Design review of a nanobody against the thioesterase YigI

The target was the medium/long-chain acyl-CoA thioesterase YigI from Gammaproteobacteria.

Target sequence: MSKLASLGYTLCEDMQGFSAIAGPYYEKTELGVVTRALEITEQHLNPQGVVHGGVSLAMMDFVIYRAIGDELTHDKQFATIQLNTNFLAAVKLGDVVYGRGRIQRSTRSVIFAEGELYTETRSTMQGTGIWKVLGSK

Starting nanobody, numbered sequentially rather than by an antibody scheme: DVQLVESGGGLVQAGGSLRLSCAASGFAVSDENMYWGRQAPGKGREWVSGIKGVTGKTAYASSVKGRFTISRDNAKNTLYLQMNNLKPEDTALYYCAKEEFYRGRKFYWGQGTQVTVSS

Predicted complex (target, then binder):
């Protein structure tokens, strides 16, 4: 049983393929705000025993993508055009990393959005980016 | 500086209505996720309603859905909570909140406005 299930989190939909490997990601909704989360296990570490930067990047992309769907629709696809990030603090084995995203600006064809990853005590990553609106899934 | 000033509370009989206001300064309400929360005597703070900054999408606690409506006036930089069909269990100190998106997900809270519903 993951720590996240005991905190009221449930597994995100479509945890298969790369998302299952880089994740798995969990989520919890409170008053229309969805927080996503990842418990750091050995599979997420680099050889120095800290979270591989790619894990944080994958989580940021996932968190923002899902947040766009939460605010607009989960029935369309969005393609990443740009994702810029700043690594703010290290993440260690056993940490729970939380993430939330939000739309900064939405047009018919392009979404500007941002996200933050954080632990209980501090921000670990900040991200901003641009997504192209595609058709229905 | 972020400031949130609630008003519009008072004493009302069960079944009545009140409209709460939250005057915001230091940021634009249209840019931020905004919320109403409340705290009844001897209880913890609970979330009541929220509105997303960019999209305007609203959400409500199940206990108030259908009775309460969150809204905003972006030109006046003010958040509202229309409360209809009030019940004694709605008695609480009502707070306006702004989500701090960064820095570990904190909230800025106002001082609150008291709502008392007599049976």
């Amino acid at each position: 049983m993951s720590k996240l299930a005991s905190l009221g989190y449930t597994l995100c939909e479509d945890m298969q393929g790369f998302s299952a490997i880089a994740g798995p990601y969990y989520e919890k909704t409170e008053l229309g705000v969805v927080t996503r989360a990842l418990e750091i296990t050995e599979q997420h570490l680099n050889p120095q025993g800290v979270v591989h930067g790619g894990v944080s990047l994958a989580m940021m992309d996932f968190v923002i993508y899902r947040a766009i769907g939460d605010e607009l629709t989960h029935d369309k696809q969005f393609a990443t055009i740009q994702l810029n990030t700043n690594f703010l603090a290290a993440v260690k084995l056993g940490d729970v990393v939380y993430g939330r995203g939000r739309i900064q600006r939405s047009t018919r064809s392009v979404i500007f959005a941002e996200g933050e990853l954080y632990t209980e005590t501090r921000s670990t990553m900040q991200g901003t980016g641009i997504w192209k609106v595609l058709g229905s899934k | 500086d972020v400031q949130l000033v609630e008003s519009g509370g008072g004493l009302v009989q069960a079944g009545g209505s009140l409209r709460l206001s939250c005057a915001a300064s230091g940021f634009a309400v249209s840019d931020e996720n905004m919320y109403w929360g409340r705290q009844a005597p001897g209880k913890g703070r609970e979330w009541v309603s929220g509105i997303k900054g960019v999209t305007g999408k609203t959400a409500y606690a199940s206990s108030v859905k259908g009775r309460f409506t969150i809204s905003r006036d972006n030109a006046k930089n003010t958040l509202y909570l229309q409360m209809n069909n009030l019940k004694p269990e709605d008695t609480a100190l009502y707070y306006c909140a702004k989500e701090e998106f960064y820095r570990g997900r904190k909230f800025y809270w106002g001082q609150g406005t008291q709502v008392t519903v007599s049976s």

All structures and outcomes here were computed predictions, and none was measured in a laboratory.

The first step made two binder substitutions, Val54→Asn in CDR2 and Phe101→His in CDR3. Val54 had rested on target Ile103 and Gln104, and Phe101 on a strand surface formed by target Arg100, Gly101, Arg102, Glu114 and Gly115. The model expected binding to fall sharply, so the starting design remained the reference, the best design so far. The variant could not be placed reliably. Both substitutions made a hydrophobic contact more polar, and either could have been responsible.

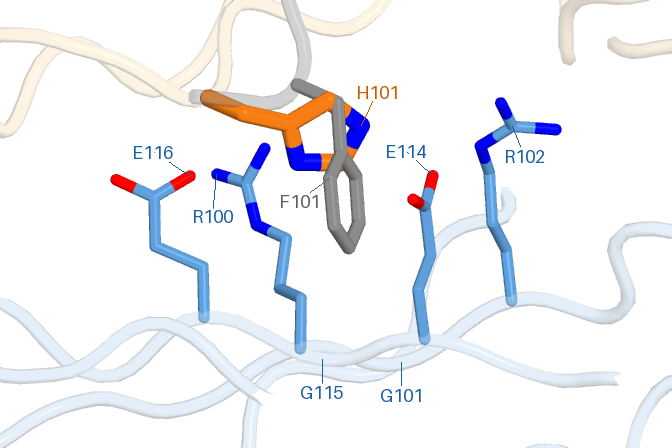
Phe101→His beside target Arg100 to Arg102 and Glu114 to Glu116, with the old side chain gray, the new one orange and target residues blue. Dashes in these pictures mark polar contacts in a single prediction; a bond that most other predictions lack is treated as absent in the text.

The next step combined Glu99→Asp and Phe107→Tyr in CDR3. Glu99 had formed a salt bridge with target Arg100, while Phe107 had no consistent partner. The variant showed neither gain nor loss in predicted binding and was set aside. Asp99 kept the bridge, Tyr107 reached target Leu31, and binder Arg105 lost its like-charge contact with target Arg100. These changes may have been minor or may have offset one another.

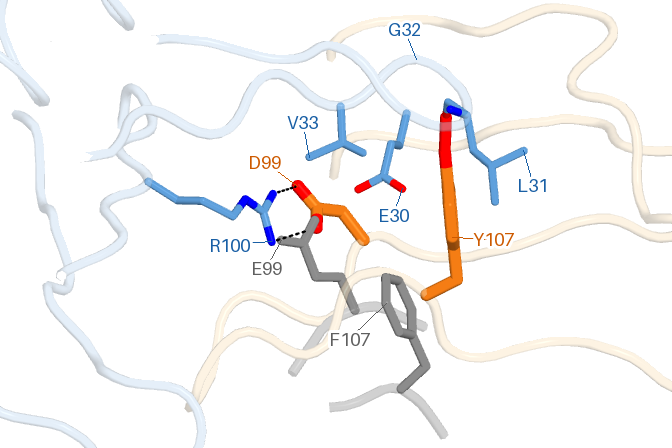
Glu99→Asp and Phe107→Tyr with target Glu30 to Val33 and Arg100.

Phe101→Ile and Tyr102→Thr replaced neighboring aromatics. Phe101 had covered the strand surface, and Tyr102 had hydrogen-bonded to target Glu114 while lying against Glu114, Glu116 and Gln126. The interface was predicted to weaken, and the reference stood. No dependable binding geometry emerged. Smaller, β-branched side chains probably could not replace the broad contact of the rings.

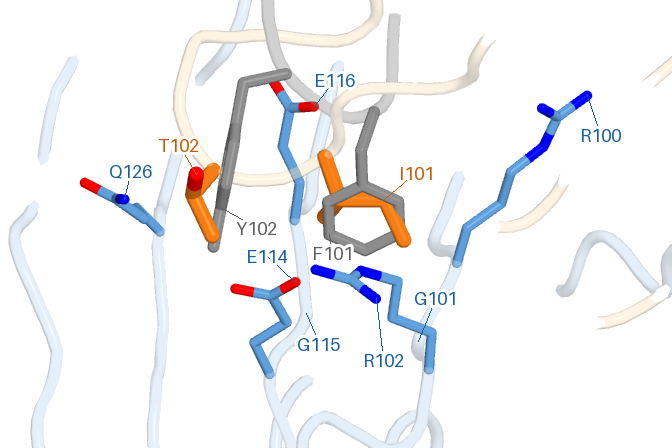
Phe101→Ile and Tyr102→Thr with target Arg100 to Arg102, Glu114 to Glu116 and Gln126.

Gly50→Pro changed a CDR2 residue that had made no lasting contact with the target. The model expected binding to rise, and this design became the reference. Pro50 sat against Leu31 in a target loop. Binder Phe101 and the Tyr102 backbone also gained contacts with target Glu116, while binder Thr55 left target Glu71. Proline plausibly helped by offering the leucine a compact nonpolar surface and restricting a flexible backbone.

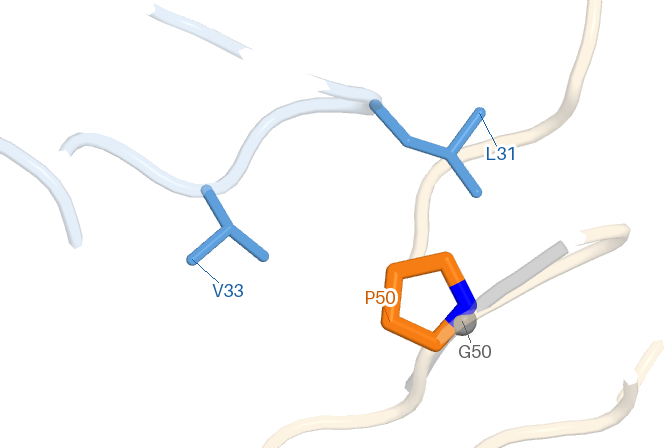
Gly50→Pro near target Leu31 and Val33.

Gly104→Ala added a methyl group where the CDR3 backbone had hydrogen-bonded to target Glu116. Predicted binding was about the same, and the substitution was not adopted at this step. Ala104 preserved the bond and touched target Tyr118 and Arg122, but the added contact apparently contributed little.

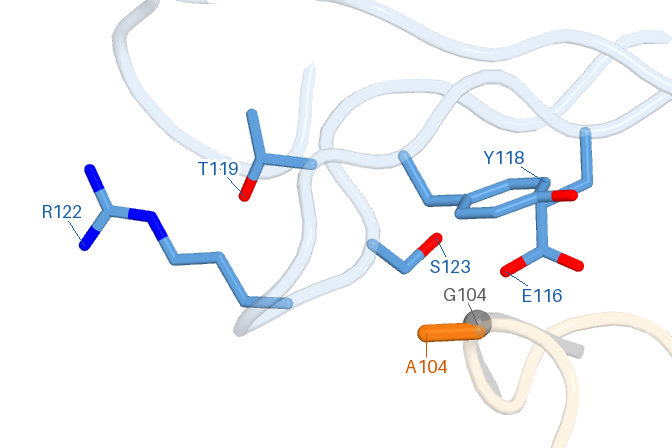
Gly104→Ala with target Glu116, Tyr118, Arg122 and Ser123.

Lys52→Leu replaced a CDR2 lysine that had leaned on Glu71 in a target helix. The modelled interface became stronger, and the substitution joined Pro50 in the reference. Leu52 settled against target Val33 instead. The lysine had shown no salt bridge with the glutamate, so trading its charge for a hydrophobic contact probably sacrificed little. The gain came although binder Glu99 now lay near the like charge of target Glu116.

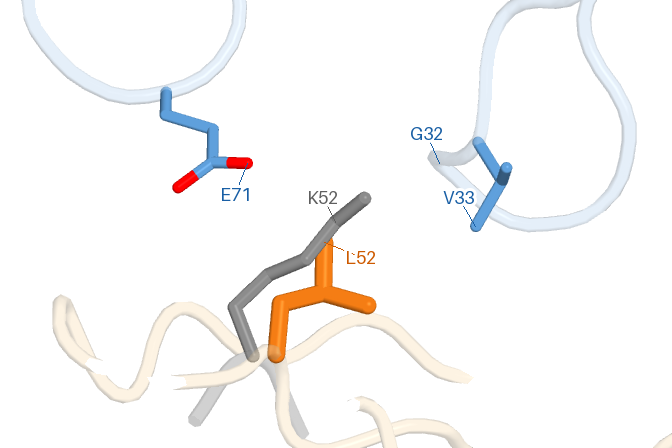
Lys52→Leu with target Gly32, Val33 and Glu71.

Gly104→Val put a branched side chain on the residue whose backbone bonded to target Glu116. The model expected binding to fall, and glycine stayed. Val104 held that bond and contacted target Tyr118, Arg122 and Ser123, but binder Phe101 and the Tyr102 backbone lost their contacts with target Glu116. Since alanine had been tolerated, the bulkier valine likely displaced the neighboring part of the loop.

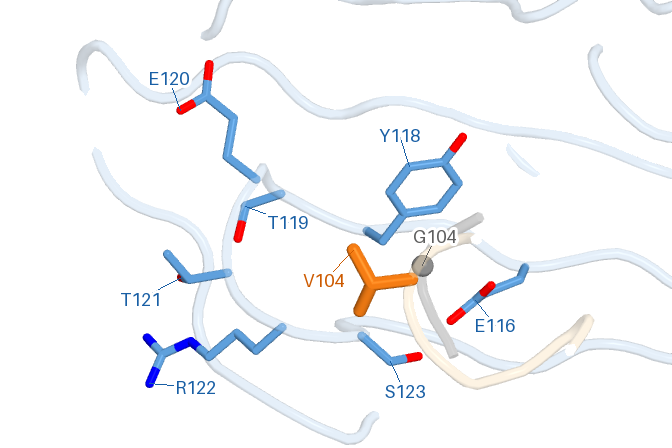
Gly104→Val with target Glu116 and Tyr118 to Ser123.

Asn33→Trp in CDR1 was paired with Arg103→Ser in CDR3. Asn33 had only grazed target Arg100 and Arg102, and Arg103 had bonded to target Glu116 through its backbone. This variant was predicted to bind better, and both substitutions were carried forward. Trp33 lay against target Val33, Arg100 and Arg102, while Ser103 retained the backbone bond. An indole suits both valine and the flat faces of arginines, which offered a plausible explanation, but neither substitution was tested alone.

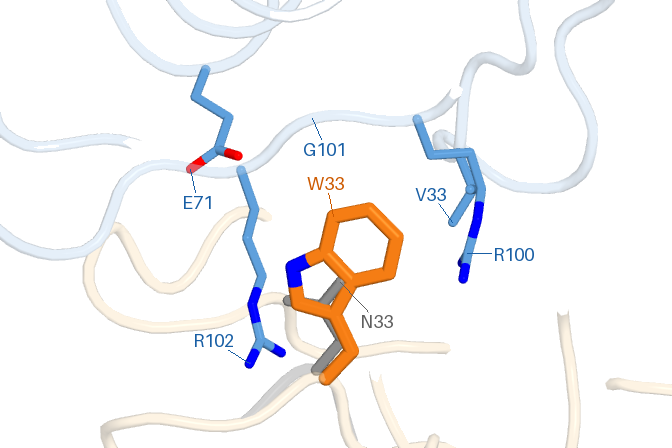
Asn33→Trp with target Val33, Glu71 and Arg100 to Arg102.

Asp31→Ser removed a CDR1 charge that had been in marginal contact with target Arg102. The computed interface became neither stronger nor weaker, and Asp31 was retained. Serine made the same glancing contact, suggesting that this position was peripheral.

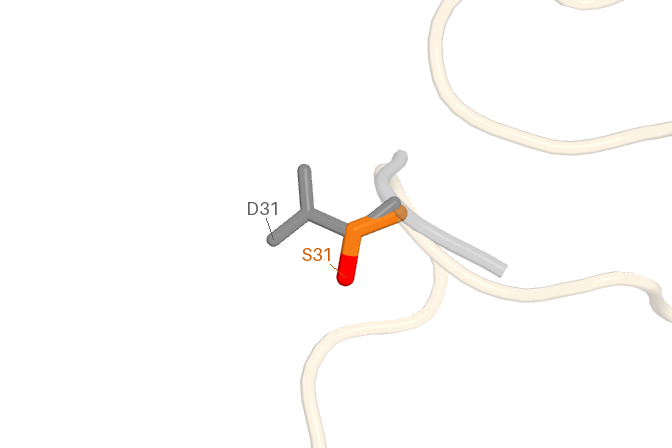
Asp31→Ser, with no target residue near enough to be drawn.

Tyr102→Ile was combined with Gly104→Ala. In the reference, Tyr102 had lain against target Glu114, Glu116 and Gln126. It had hydrogen-bonded to target Glu114 and the Gly127 backbone, and through its own backbone to target Glu116 and Ser123. Gly104 had also bonded to target Glu116. The model expected binding to hold, and the reference was unchanged. Ile102 kept the backbone bond to target Glu116 and the packing against Glu116 and Gln126, while Ala104 bonded to target Glu116 and Ser123 and touched Tyr118 and Arg122. The tyrosine's side-chain bonds seemed dispensable, unless alanine compensated for them.

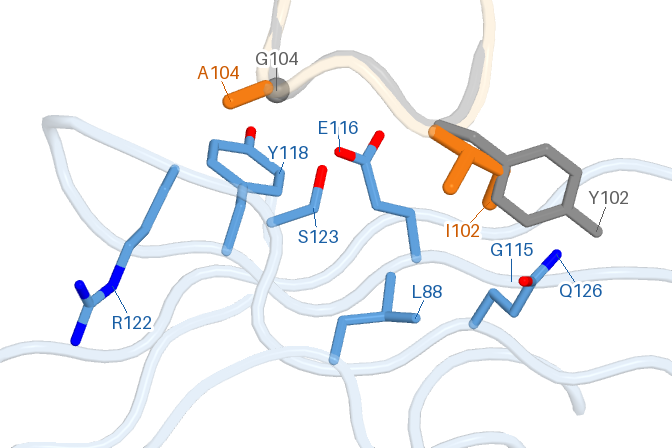
Tyr102→Ile and Gly104→Ala with target Glu116, Tyr118, Arg122, Ser123 and Gln126.

Tyr35→Met and Pro50→Tyr changed residues facing the target loop, where Tyr35 had brushed Val33 and Pro50 had rested on Leu31. The variant was predicted to bind far worse and was dropped. Met35 found no stable partner, while Tyr50 spread across target Leu31, Gly32 and Val33. Binder Leu52 shifted from target Val33 to Glu71. The large ring may have crowded out a useful contact, although the loss of Tyr35 could also have mattered.

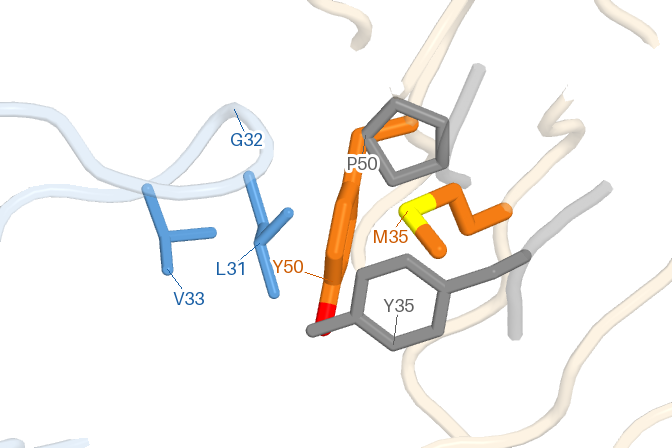
Pro50→Tyr and Tyr35→Met with target Leu31, Gly32 and Val33.

Gly104→Ala was next paired with Arg105→Tyr. Gly104 had bonded to target Glu116, and Arg105 had lain against target Tyr118 and the like-charged Arg100. The interface was predicted to weaken, so neither substitution was kept. Tyr105 touched the same partners and Ala104 added target Tyr118 and Arg122, but binder Tyr102 lost its backbone bond to target Ser123. Removing an apparent repulsion was not enough, perhaps because the pair shifted the loop.

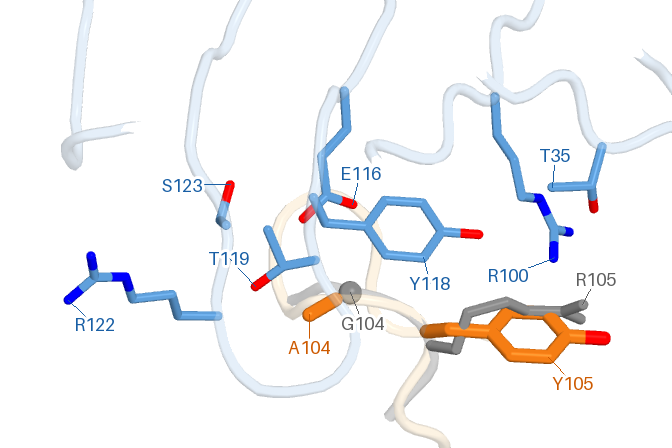
Arg105→Tyr and Gly104→Ala with target Arg100, Glu116, Tyr118, Arg122 and Ser123.

Tyr102→Gly with Gly104→Ala removed the ring that had contacted target Glu114, Glu116 and Gln126, and again added a methyl beside a backbone bond to Glu116. The model expected binding to rise, and both entered the reference. Gly102 kept the backbone bonds to target Glu116 and Ser123, and Ala104 kept its own bond while touching target Tyr118. This variant differed from the neutral Ile102 and Ala104 design only at position 102, so glycine was the favored residue there alongside Ala104. Its flexibility may have let the backbone bonds form with less strain.

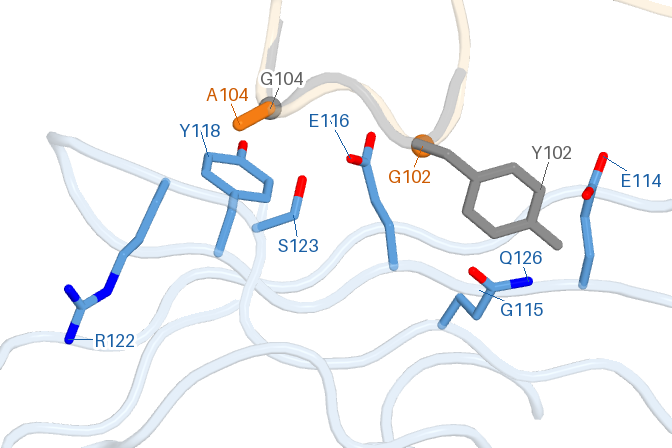
Tyr102→Gly and Gly104→Ala with target Glu114, Glu116, Tyr118, Ser123 and Gln126.

Phe101→Glu changed only the residue that had covered target Arg100 to Arg102 and Glu114 to Glu116. The variant bound far worse in the prediction and was discarded. Glu101 scarcely reached target Arg102, binder Gly102 lost its bond to target Glu116, and binder Ala59 came away from target Leu31. Despite its arginines, this patch seemed to need a ring over its glycines, and its glutamates probably repelled another acid.

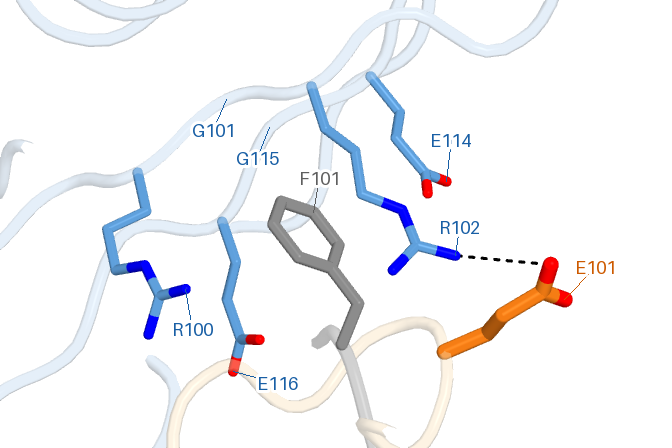
Phe101→Glu with target Arg100 to Arg102 and Glu114 to Glu116.

Glu32→Asp and Glu99→Asp shortened the acids that had formed salt bridges with target Arg102 and Arg100, respectively. The modelled interface became weaker, and both glutamates stayed. Both bridges survived, so the contacts did not explain the loss. Asp99 had been tolerated in an earlier pairing, which hinted that reach mattered at position 32 or when both acids were shortened.

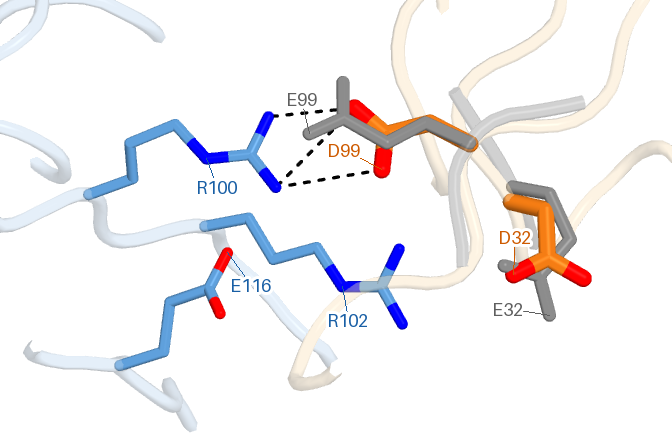
Glu99→Asp and Glu32→Asp with target Arg100, Arg102 and Glu116.

Lys57→Tyr came with Ser103→Tyr. Lys57 had hydrogen-bonded to the backbone of target Asp70, and the Ser103 backbone to target Glu116. The model expected binding to fall steeply, and the reference stood. Tyr57 gave up its bond and lay against target Gly32, binder Ala59 lost target Leu31, and Tyr103 kept its backbone bond. Losing the link to the target helix was a plausible cause, though bulk at position 103 could not be excluded.

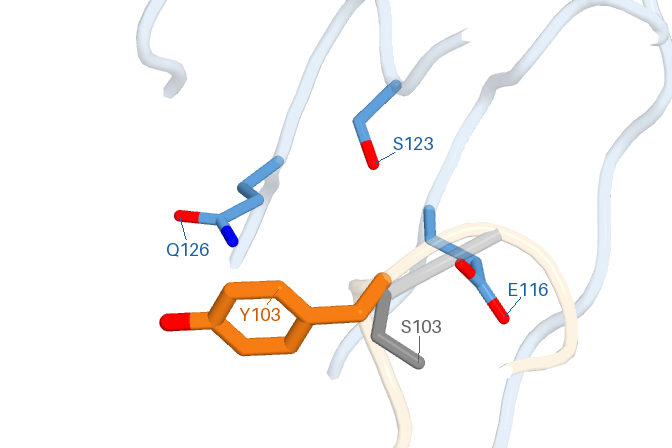
Ser103→Tyr with target Glu116, Ser123 and Gln126.

Glu99→Trp and Phe101→Asp replaced the acid paired with target Arg100 and the ring on the adjacent strand surface. Predicted binding was much worse, and the variant was rejected. The model found no reliable placement for it. The result was consistent with that of Phe101→Glu, with the missing salt bridge a possible further cost.

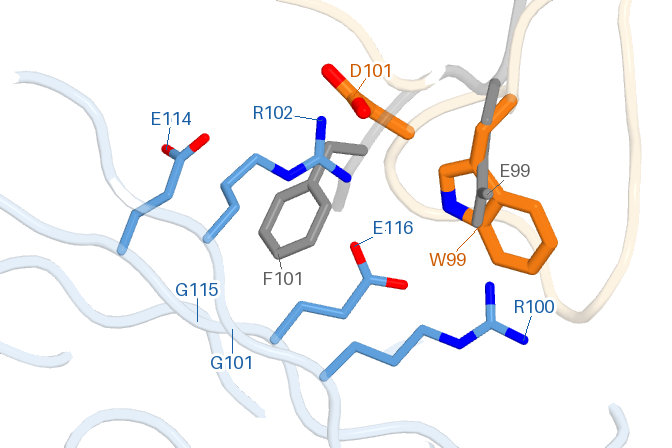
Phe101→Asp and Glu99→Trp with target Arg100 to Arg102 and Glu114 to Glu116.

Val54→Ile and Phe101→Leu exchanged hydrophobic residues for others. Val54 had touched target Ile103 and Gln104, and Phe101 had spanned the patch around target Gly101 and Gly115. The interface was predicted to become much weaker, and neither was adopted. Ile54 retained only target Ile103, while Leu101 touched target Arg102, Glu114 and Glu116 but missed Arg100 and both glycines. Shape therefore seemed to matter beyond hydrophobicity, although the two effects were not separated.

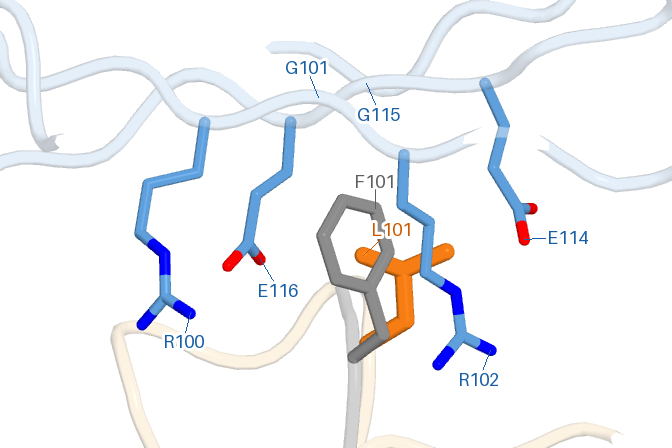
Phe101→Leu with target Arg100 to Arg102 and Glu114 to Glu116.

The best design overall carried Asn33→Trp, Gly50→Pro, Lys52→Leu, Tyr102→Gly, Arg103→Ser and Gly104→Ala. It was predicted to bind far better than the starting nanobody, with a confidently modelled interface.

Final sequence: DVQLVESGGGLVQAGGSLRLSCAASGFAVSDEWMYWGRQAPGKGREWVSPILGVTGKTAYASSVKGRFTISRDNAKNTLYLQMNNLKPEDTALYYCAKEEFGSARKFYWGQGTQVTVSS

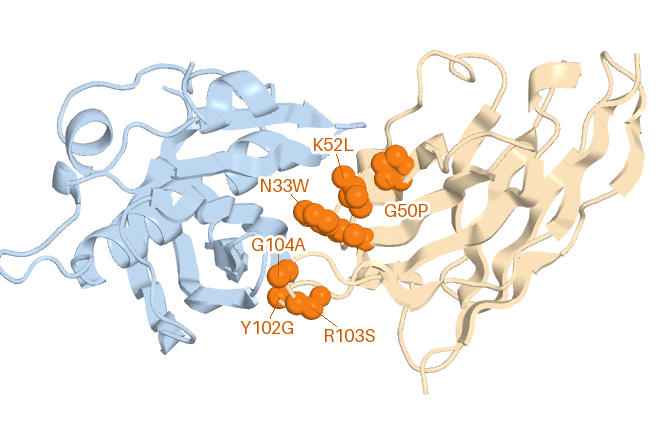
The whole final complex, with the target pale blue, the binder pale orange and the side chains that differ from the start as orange spheres.

The predictions favored a binder built around Phe101, its ring covering target Gly101, Gly115 and their charged neighbors. Every variant that replaced it fared worse, though only glutamate was tested alone. Binder positions 102 to 104 held target Glu116 through their backbone and did best with small residues, namely glycine, serine and alanine. At the target's Leu31 and Val33 loop, the predictions favored nonpolar Pro50 and Leu52 on the binder, with Trp47 and Ala59 also in contact. Binder Trp33, introduced together with Ser103, spanned from that loop to the target's arginines.

The favored design also kept binder Glu32 and Glu99 paired with target Arg102 and Arg100, binder Thr55 and Lys57 bonded to the target helix, and binder Val54 and Arg105 against the target strands. The predictions argued against an acid at binder position 101 and valine at 104. With less certainty, because the substitutions came in pairs, they also argued against tyrosine at 50, 57 or 105 and against shortening both bridging glutamates. Added contacts tended not to help when they displaced existing ones.